# Redesigning a minibinder against a bacterial PIN domain protein

The target is a bacterial PIN domain protein.

Target sequence: MARAFFDTSALVKHYHPERGTEAVDRLLGEPGAELVISRLTLVETVSVFAIKVRTGAFEAAGFARLRGLFATDVARRRYRVVRLLHVHYDLAQDLIRGYGLSRQIRTLDALQLATALHLHRAAPLDHFV

Starting minibinder: NKQLEENEEALDEAMEELMESNDNGELDEELFVRVMTVAFKSMGIPVTKSFLRFFIRMAKKMLGGSDDKKDILDLLRVILKLVIRMDVEQNQ

The two are predicted to dock like this:
Amino acid sequence: MARAFFDTSALVKHYHPERGTEAVDRLLGEPGAELVISRLTLVETVSVFAIKVRTGAFEAAGFARLRGLFATDVARRRYRVVRLLHVHYDLAQDLIRGYGLSRQIRTLDALQLATALHLHRAAPLDHFV
Amino acid sequence: NKQLEENEEALDEAMEELMESNDNGELDEELFVRVMTVAFKSMGIPVTKSFLRFFIRMAKKMLGGSDDKKDILDLLRVILKLVIRMDVEQNQ
Repeated sequence: MARAFFDTSALVKHYHPERGTEAVDRLLGEPGAELVISRLTLVETVSVFAIKVRTGAFEAAGFARLRGLFATDVARRRYRVVRLLHVHYDLAQDLIRGYGLSRQIRTLDALQLATALHLHRAAPLDHFV
Repeated sequence: NKQLEENEEALDEAMEELMESNDNGELDEELFVRVMTVAFKSMGIPVTKSFLRFFIRMAKKMLGGSDDKKDILDLLRVILKLVIRMDVEQNQ
């Protein structure tokens, strides 16, 4: 059984197709696959859809439709949604402490990376998207 | 910890090789994957191409989309040192 972790930018390609959608959809359609996202992805996905309205990729009706499709997928447990734990925050702090004094790094992306690292340590993931 | 120091030294050496490679100042992602696969195999730490490519993508995202080779490699060094530390802690 394949286990895959999806970052928000990769996951959104399923709902609003672009370059790379085929690879994402192949993993999403694999029978018996465990599709893992963090609870942070629930928030980030809404933000990405909102950005696409602001930048003209689609209208407000498109936002409502895609948000609804994503919410349905979550409610039907298409994804395993993992919570952010103290260890995820600690790892993110370690990343920022190790690099962030030299240059600003985006905190939410550090949290997503920390979540993926912790999941992989607990049980190795087959795919990172 | 002697194993941790040896593994971090191997990583630093691999990073210097990548930093000195003759490219146009942009990260050669295929070279990164090949060099790190060899380095992590020598450490006995399992990694995959998907794992390493994910780190490159995340490093670029964390830097706001920067293509600067030095910035990306500096962040990747921090990320990969955490991977090494986690492996040593798990196996002790």

Every structure and outcome here is computed, with effects judged at a predicted interface rather than measured.

## Step 1: F54K/M62L

The F54K/M62L variant is predicted to bind far more weakly than the starting design, which remains our baseline. On the binder's third helix, F54 nestles against target F5, L113, A116, F128 and V129, while M62 meets target I105, D109 and A110. The variant cannot be placed reliably. Putting a charge into a hydrophobic patch is a plausible cause, though either change could contribute.

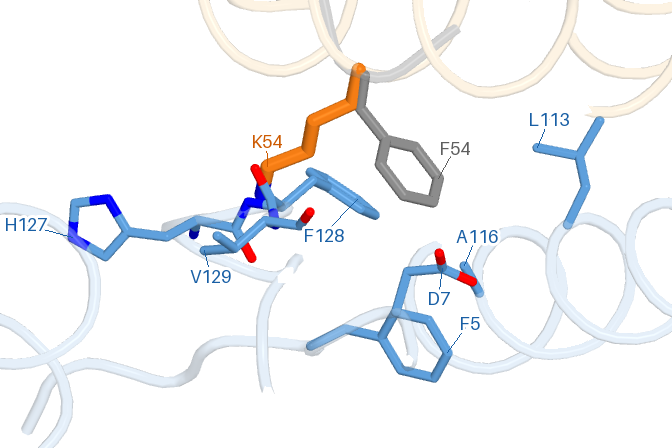
F54K on the earlier pose near target F5, L113 and F128, with the old side chain gray, the new one orange and target residues blue. Dashes in these pictures mark polar contacts in a single prediction; a bond that most other predictions lack is treated as absent in the text.

## Step 2: M62A/L82Y/M86T

M62A/L82Y/M86T looks like a worse binder in the model. Alanine keeps a backbone hydrogen bond to target R106 but loses I105 and A110. On the binder's fourth helix, residue 82 trades target D94 and L95 for L91, and residue 86 loses target L117. Reduced hydrophobic coverage may explain the decline.

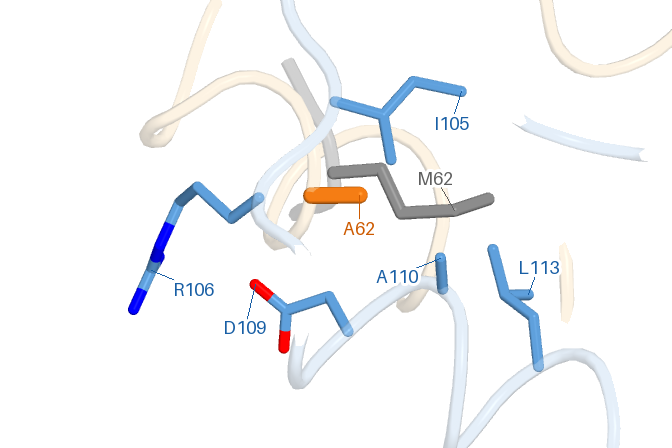
M62A beside target I105, R106, D109 and A110.

## Step 3: L63N

For L63N, the predicted binding verdict is favorable. At this third-helix position, leucine leans against target Y99, whereas asparagine hydrogen-bonds to it, suggesting that a polar partner suits the tyrosine here. The pose also shifts, taking binder F54 from target F5 to H120 and L125. L63N joins the baseline.

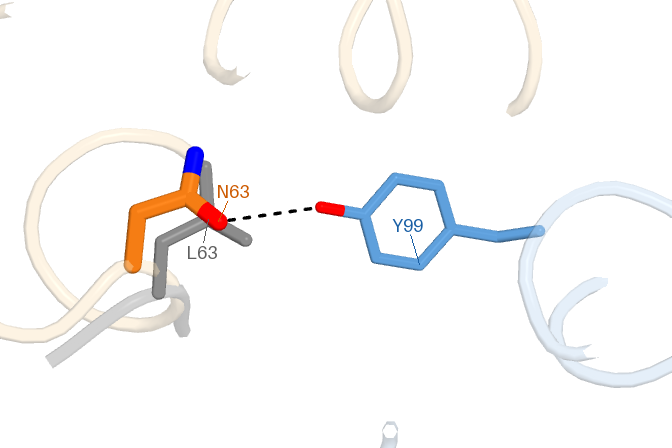
L63N beside target Y99, with the old binder laid onto the new pose.

## Step 4: N7Y/N22D/N63L

There is reason to expect that N7Y/N22D/N63L weakens binding. Binder positions 7 and 22 have no steady target contact before or after. Restoring leucine removes the hydrogen bond to target Y99, and binder F54 leaves target H120 and L125, so the reversal is the likeliest cause. N63 stays.

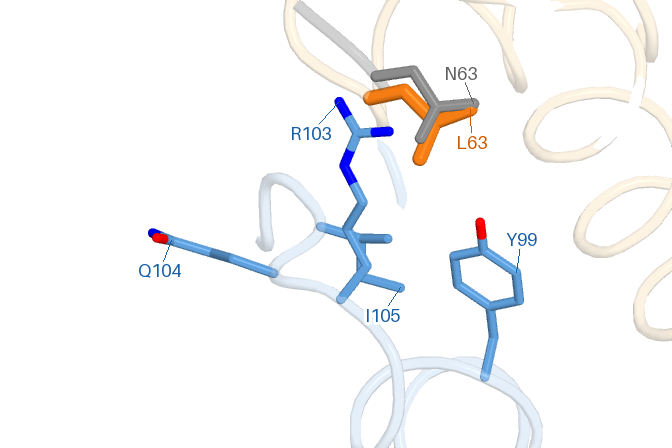
N63L near target Y99 and R103, with the old binder laid onto the new pose.

## Step 5: F54A/D71Y/L75R

The F54A/D71Y/L75R variant is a far weaker predicted binder than the baseline. It removes the ring touching target H120, L125, H127 and F128, the acid paired with target R103, and the leucine beside target Y99. No dependable pose emerges, and the effects cannot be separated.

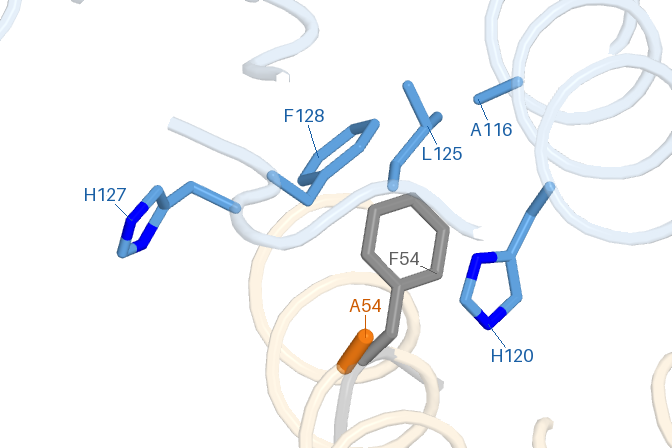
F54A on the earlier pose, among target H120, L125, H127 and F128.

## Step 6: F51Y/D71E

As modelled, F51Y/D71E looks like neither a better nor a worse binder. On the third helix, tyrosine keeps phenylalanine's contacts with target H120 and adds P124. Meanwhile, the longer acid at binder position 71 loses its salt bridge to target R103. The effects may cancel, or both may be small. Neither change is kept.

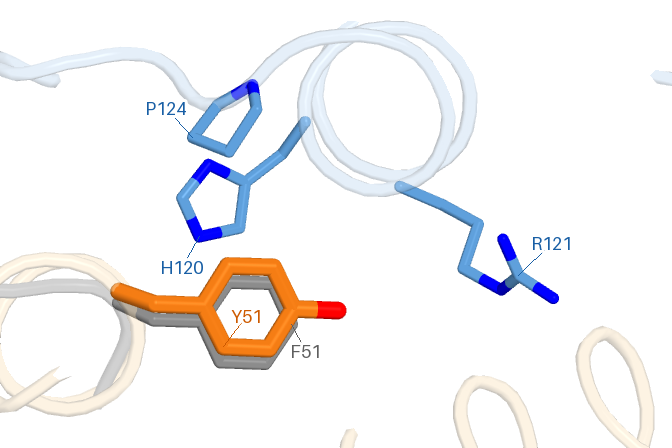
F51Y beside target H120, R121 and P124.

## Step 7: F51Y/L75A/V88I

For F51Y/L75A/V88I, the computed binding verdict is strongly favorable. Binder Y51 again reaches target P124, A75 still touches target Y99, and binder position 88 stays out of steady contact. Elsewhere, binder M62 gains target Y99, and binder K61 forms a salt bridge with target D109.

The smaller alanine may let the helices settle against the target, although this step does not isolate it. All three changes enter the baseline.

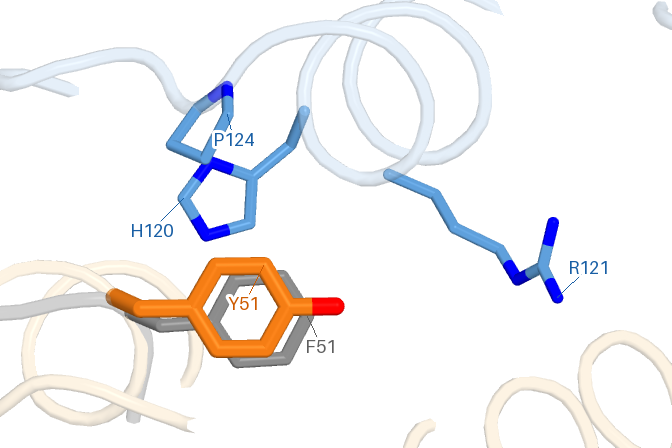
F51Y with target H120, R121 and P124.

## Step 8: D74W/L82R

D74W/L82R is expected to make binding much weaker. Tryptophan touches target Y99, S102 and R103 but cannot keep aspartate's salt bridge to R103. Arginine remains beside target D94 while exchanging L95 for L91. The new contacts apparently fail to replace a charge pair and a well-placed leucine.

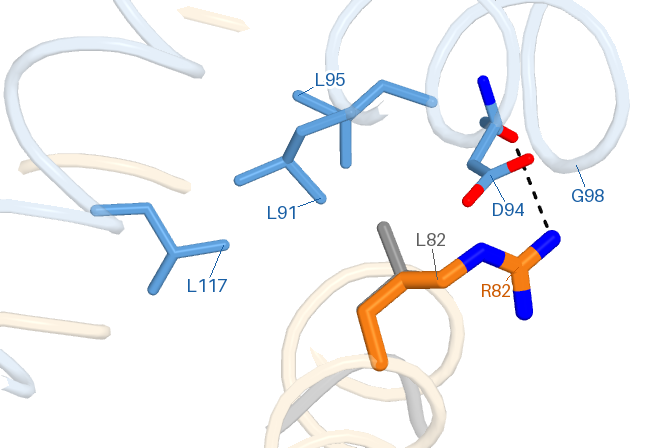
L82R among target L91, D94 and L95.

## Step 9: Y51F/F55L

The Y51F/F55L variant is predicted to be a much weaker binder. Binder residue 51 loses target P124 and its backbone hydrogen bond to target H120. Binder F55 rests against target L117 and H120, whereas leucine only grazes L113 and L117. Binder F54 also loses contacts, suggesting that these neighboring rings position one another.

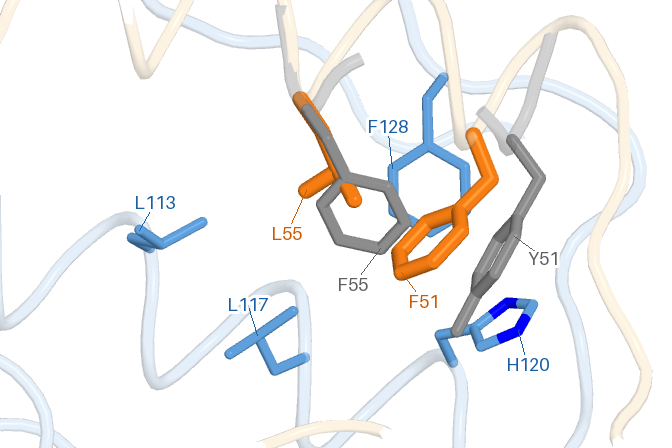
Y51F/F55L near target L117, H120 and F128, with the old binder laid onto the new pose.

## Step 10: M62L

M62L alone looks like a worse binder in the prediction. Leucine retains target Y99, I105 and L113 and adds a backbone hydrogen bond to Y99, but loses target L95. The salt bridge from binder K61 to target D109 also goes. Methionine's longer, unbranched chain probably fits this hydrophobic surface better.

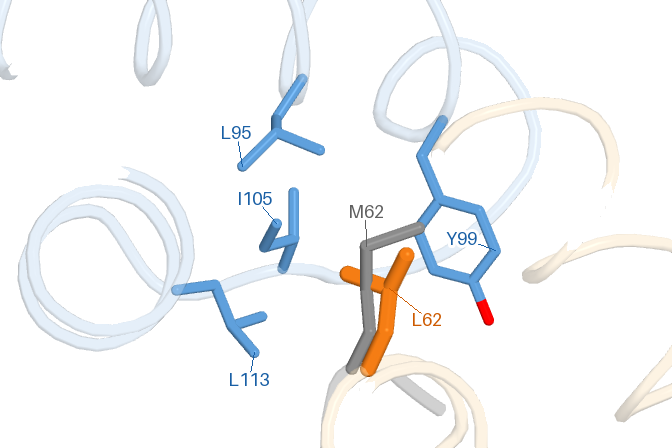
M62L among target L95, Y99, I105 and L113.

## Step 11: Y51R/F54Y

For Y51R/F54Y, the predicted binding verdict is strongly unfavorable. Both side chains keep their target neighbors, but binder residue 51 loses its backbone hydrogen bond to target H120, and binder K61 loses its pairing with target D109. These differences do not clearly explain so large a drop.

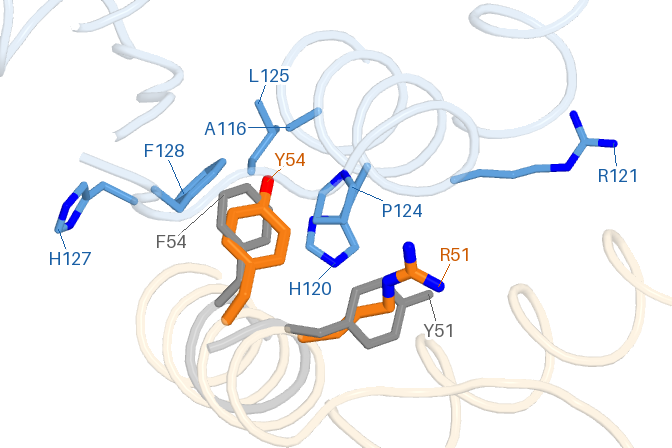
Y51R/F54Y near target H120, P124, L125 and F128.

## Step 12: R57G/M86L

There is reason to expect that R57G/M86L strengthens binding. Glycine gives up most of arginine's contact with target F128. Leucine keeps methionine's neighbors, target L91 and R121, without the backbone hydrogen bond to R121. Binder F54 gains target A116, and binder L82 gains target L91, so the benefit may come from a closer fit nearby. Both changes join the baseline, their separate contributions unknown.

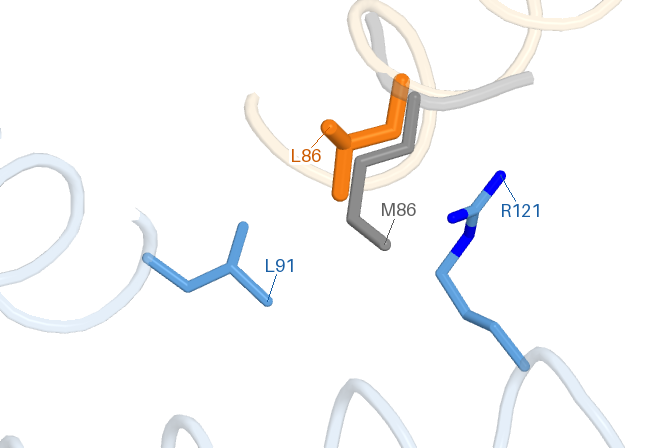
M86L beside target L91 and R121.

## Step 13: F54Y

The F54Y variant is a far weaker binder in the model. Phenylalanine sits among target A116, H120, L125, H127 and F128, while the tyrosine variant finds no reliable pose. The only addition is a hydroxyl, suggesting that this pocket lacks room or a hydrogen-bond partner for it.

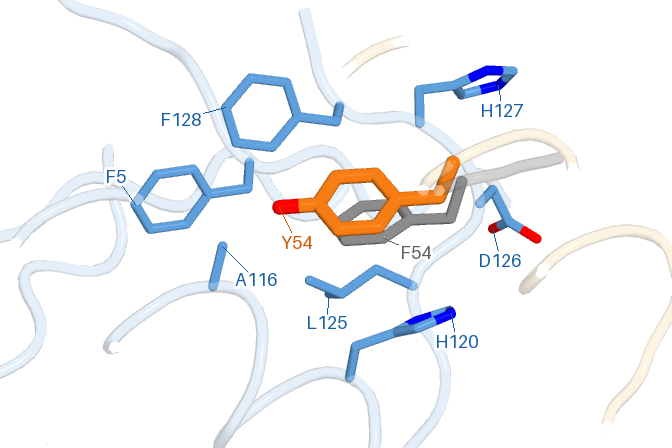
F54Y on the earlier pose, among target A116, H120, L125 and F128.

## Step 14: N63W

N63W looks like a much worse binder by prediction. In the baseline, asparagine now only brushes target Y99, and tryptophan lies against target R103 instead. The contacts explain little, but together with the leucine result, this suggests that hydrophobic bulk is unwelcome here.

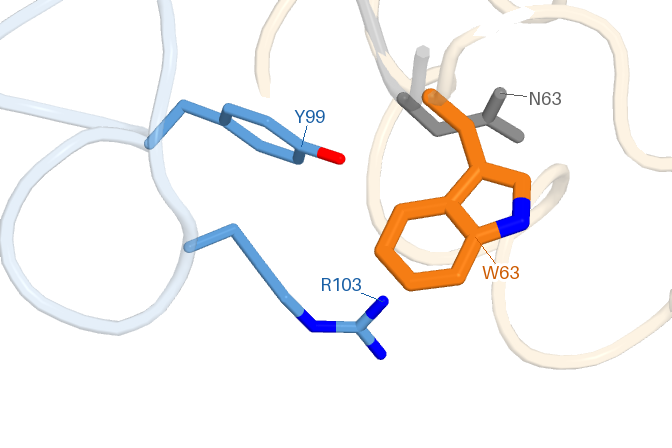
N63W beside target Y99 and R103.

## Step 15: M58Q/M62I/L86M

For M58Q/M62I/L86M, the computed binding verdict is strongly unfavorable. Binder M58 covers target L113, L117 and F128, whereas glutamine hydrogen-bonds to target D7. Isoleucine keeps only target I105, while the restored M86 adds target L117. The pose shifts, plausibly because the third helix has lost much of its hydrophobic footing.

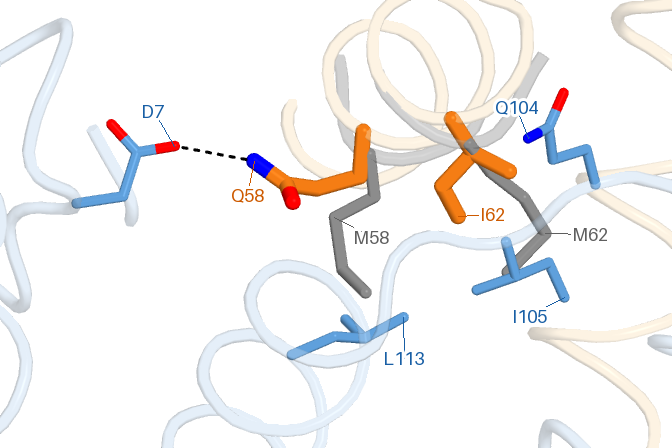
M58Q/M62I near target D7, I105 and L113, with the old binder laid onto the new pose.

## Step 16: F55M

F55M is expected to weaken binding greatly. Phenylalanine touches target H120, but methionine meets L117 instead, and binder Y51 loses its backbone hydrogen bond to target H120. New salt bridges from binder R85 and D87 to target D94 and R121 do not compensate. A flat ring may be needed to seat this region against the histidine.

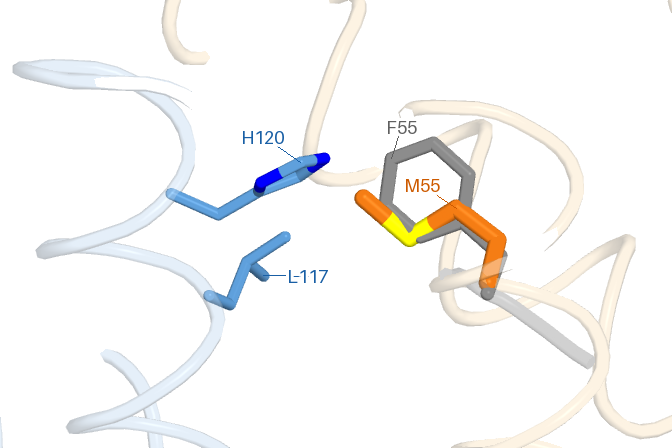
F55M beside target L117 and H120.

## Step 17: F55Q/D74K

The F55Q/D74K variant is predicted to bind far more weakly than the baseline. Glutamine only skims target L117 and H120, where the ring had rested against H120. Lysine touches target Y99 and forfeits aspartate's salt bridge to target R103. Both the missing ring and the reversed charge could matter.

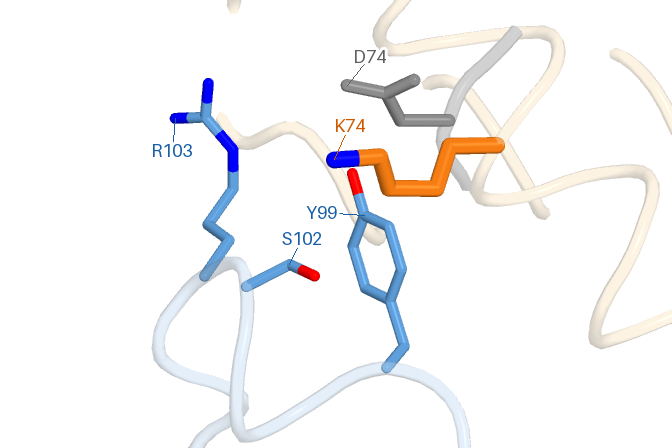
D74K near target Y99, S102 and R103.

## Step 18: A75V

A75V looks like a far worse binder in the model. Both residues touch target Y99, but with valine, binder K61 loses target D109 and L113 and hydrogen-bonds to target S9. Extra bulk may prop the binder out of position, consistent with the earlier gain when alanine replaced leucine alongside other changes.

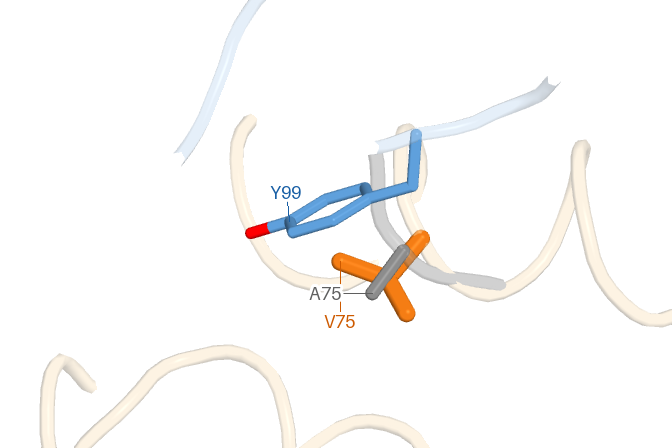
A75V beside target Y99.

## Step 19: F54N

For F54N, the predicted binding verdict is strongly unfavorable. The ring between target A116, H120, L125, H127 and F128 is gone, and the variant has no trustworthy placement. A short polar amide probably cannot fill that pocket.

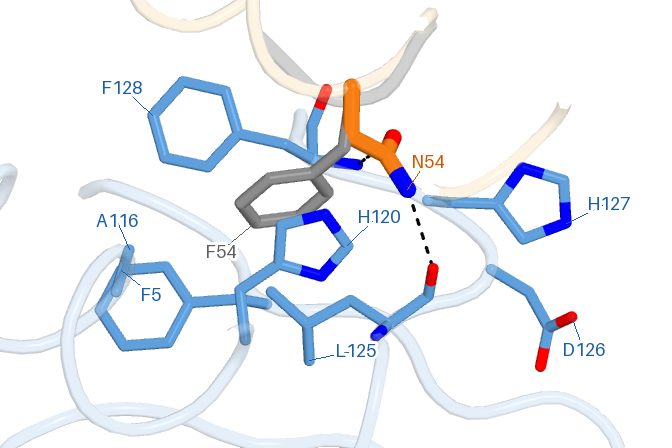
F54N on the earlier pose, among target A116, H120, L125 and F128.

## The final design: F51Y/R57G/L63N/L75A/M86L/V88I

The best design comes from step 12 and includes the changes from steps 3 and 7. It has a confidently modelled interface and is predicted to bind far better than the start.

Final sequence: NKQLEENEEALDEAMEELMESNDNGELDEELFVRVMTVAFKSMGIPVTKSYLRFFIGMAKKMNGGSDDKKDILDALRVILKLVIRLDIEQNQ

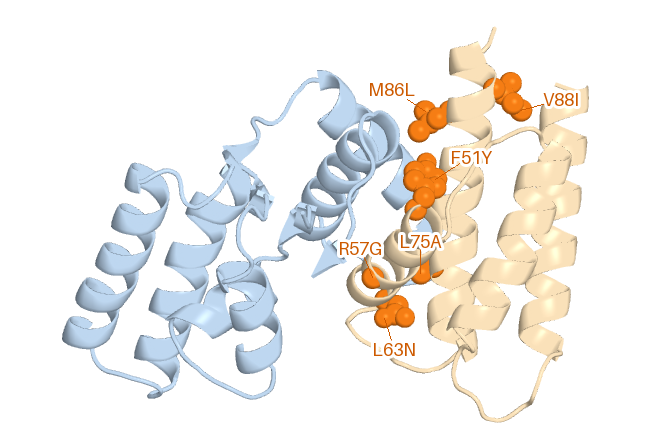
The final complex, with the target pale blue, the binder pale orange and side chains that differ from the start as orange spheres.

## What this target wants

The predictions favor an interface carried by the binder's third and fourth helices. On the third, they favor aromatic rings at 51, 54 and 55 around target H120. Binder F54 appears especially demanding, since even tyrosine fares badly. Flexible methionines at 58 and 62 cover the hydrophobic surface around target L113, and a small polar asparagine is preferred at binder position 63.

On the fourth helix, the favored design puts a small alanine at 75 against target Y99 and leucines at 82 and 86 near target L91. Complementary charges complete the interface: binder K61 pairs with target D7 and D109, and binder D71 and D74 pair with target R103.

The predictions argue against replacing binder F54 or F55, branching at 62, or adding bulk at 63 or 75. Combined changes also suggest, less firmly, avoiding polar side chains at 58 and 82 and keeping the acid at 74.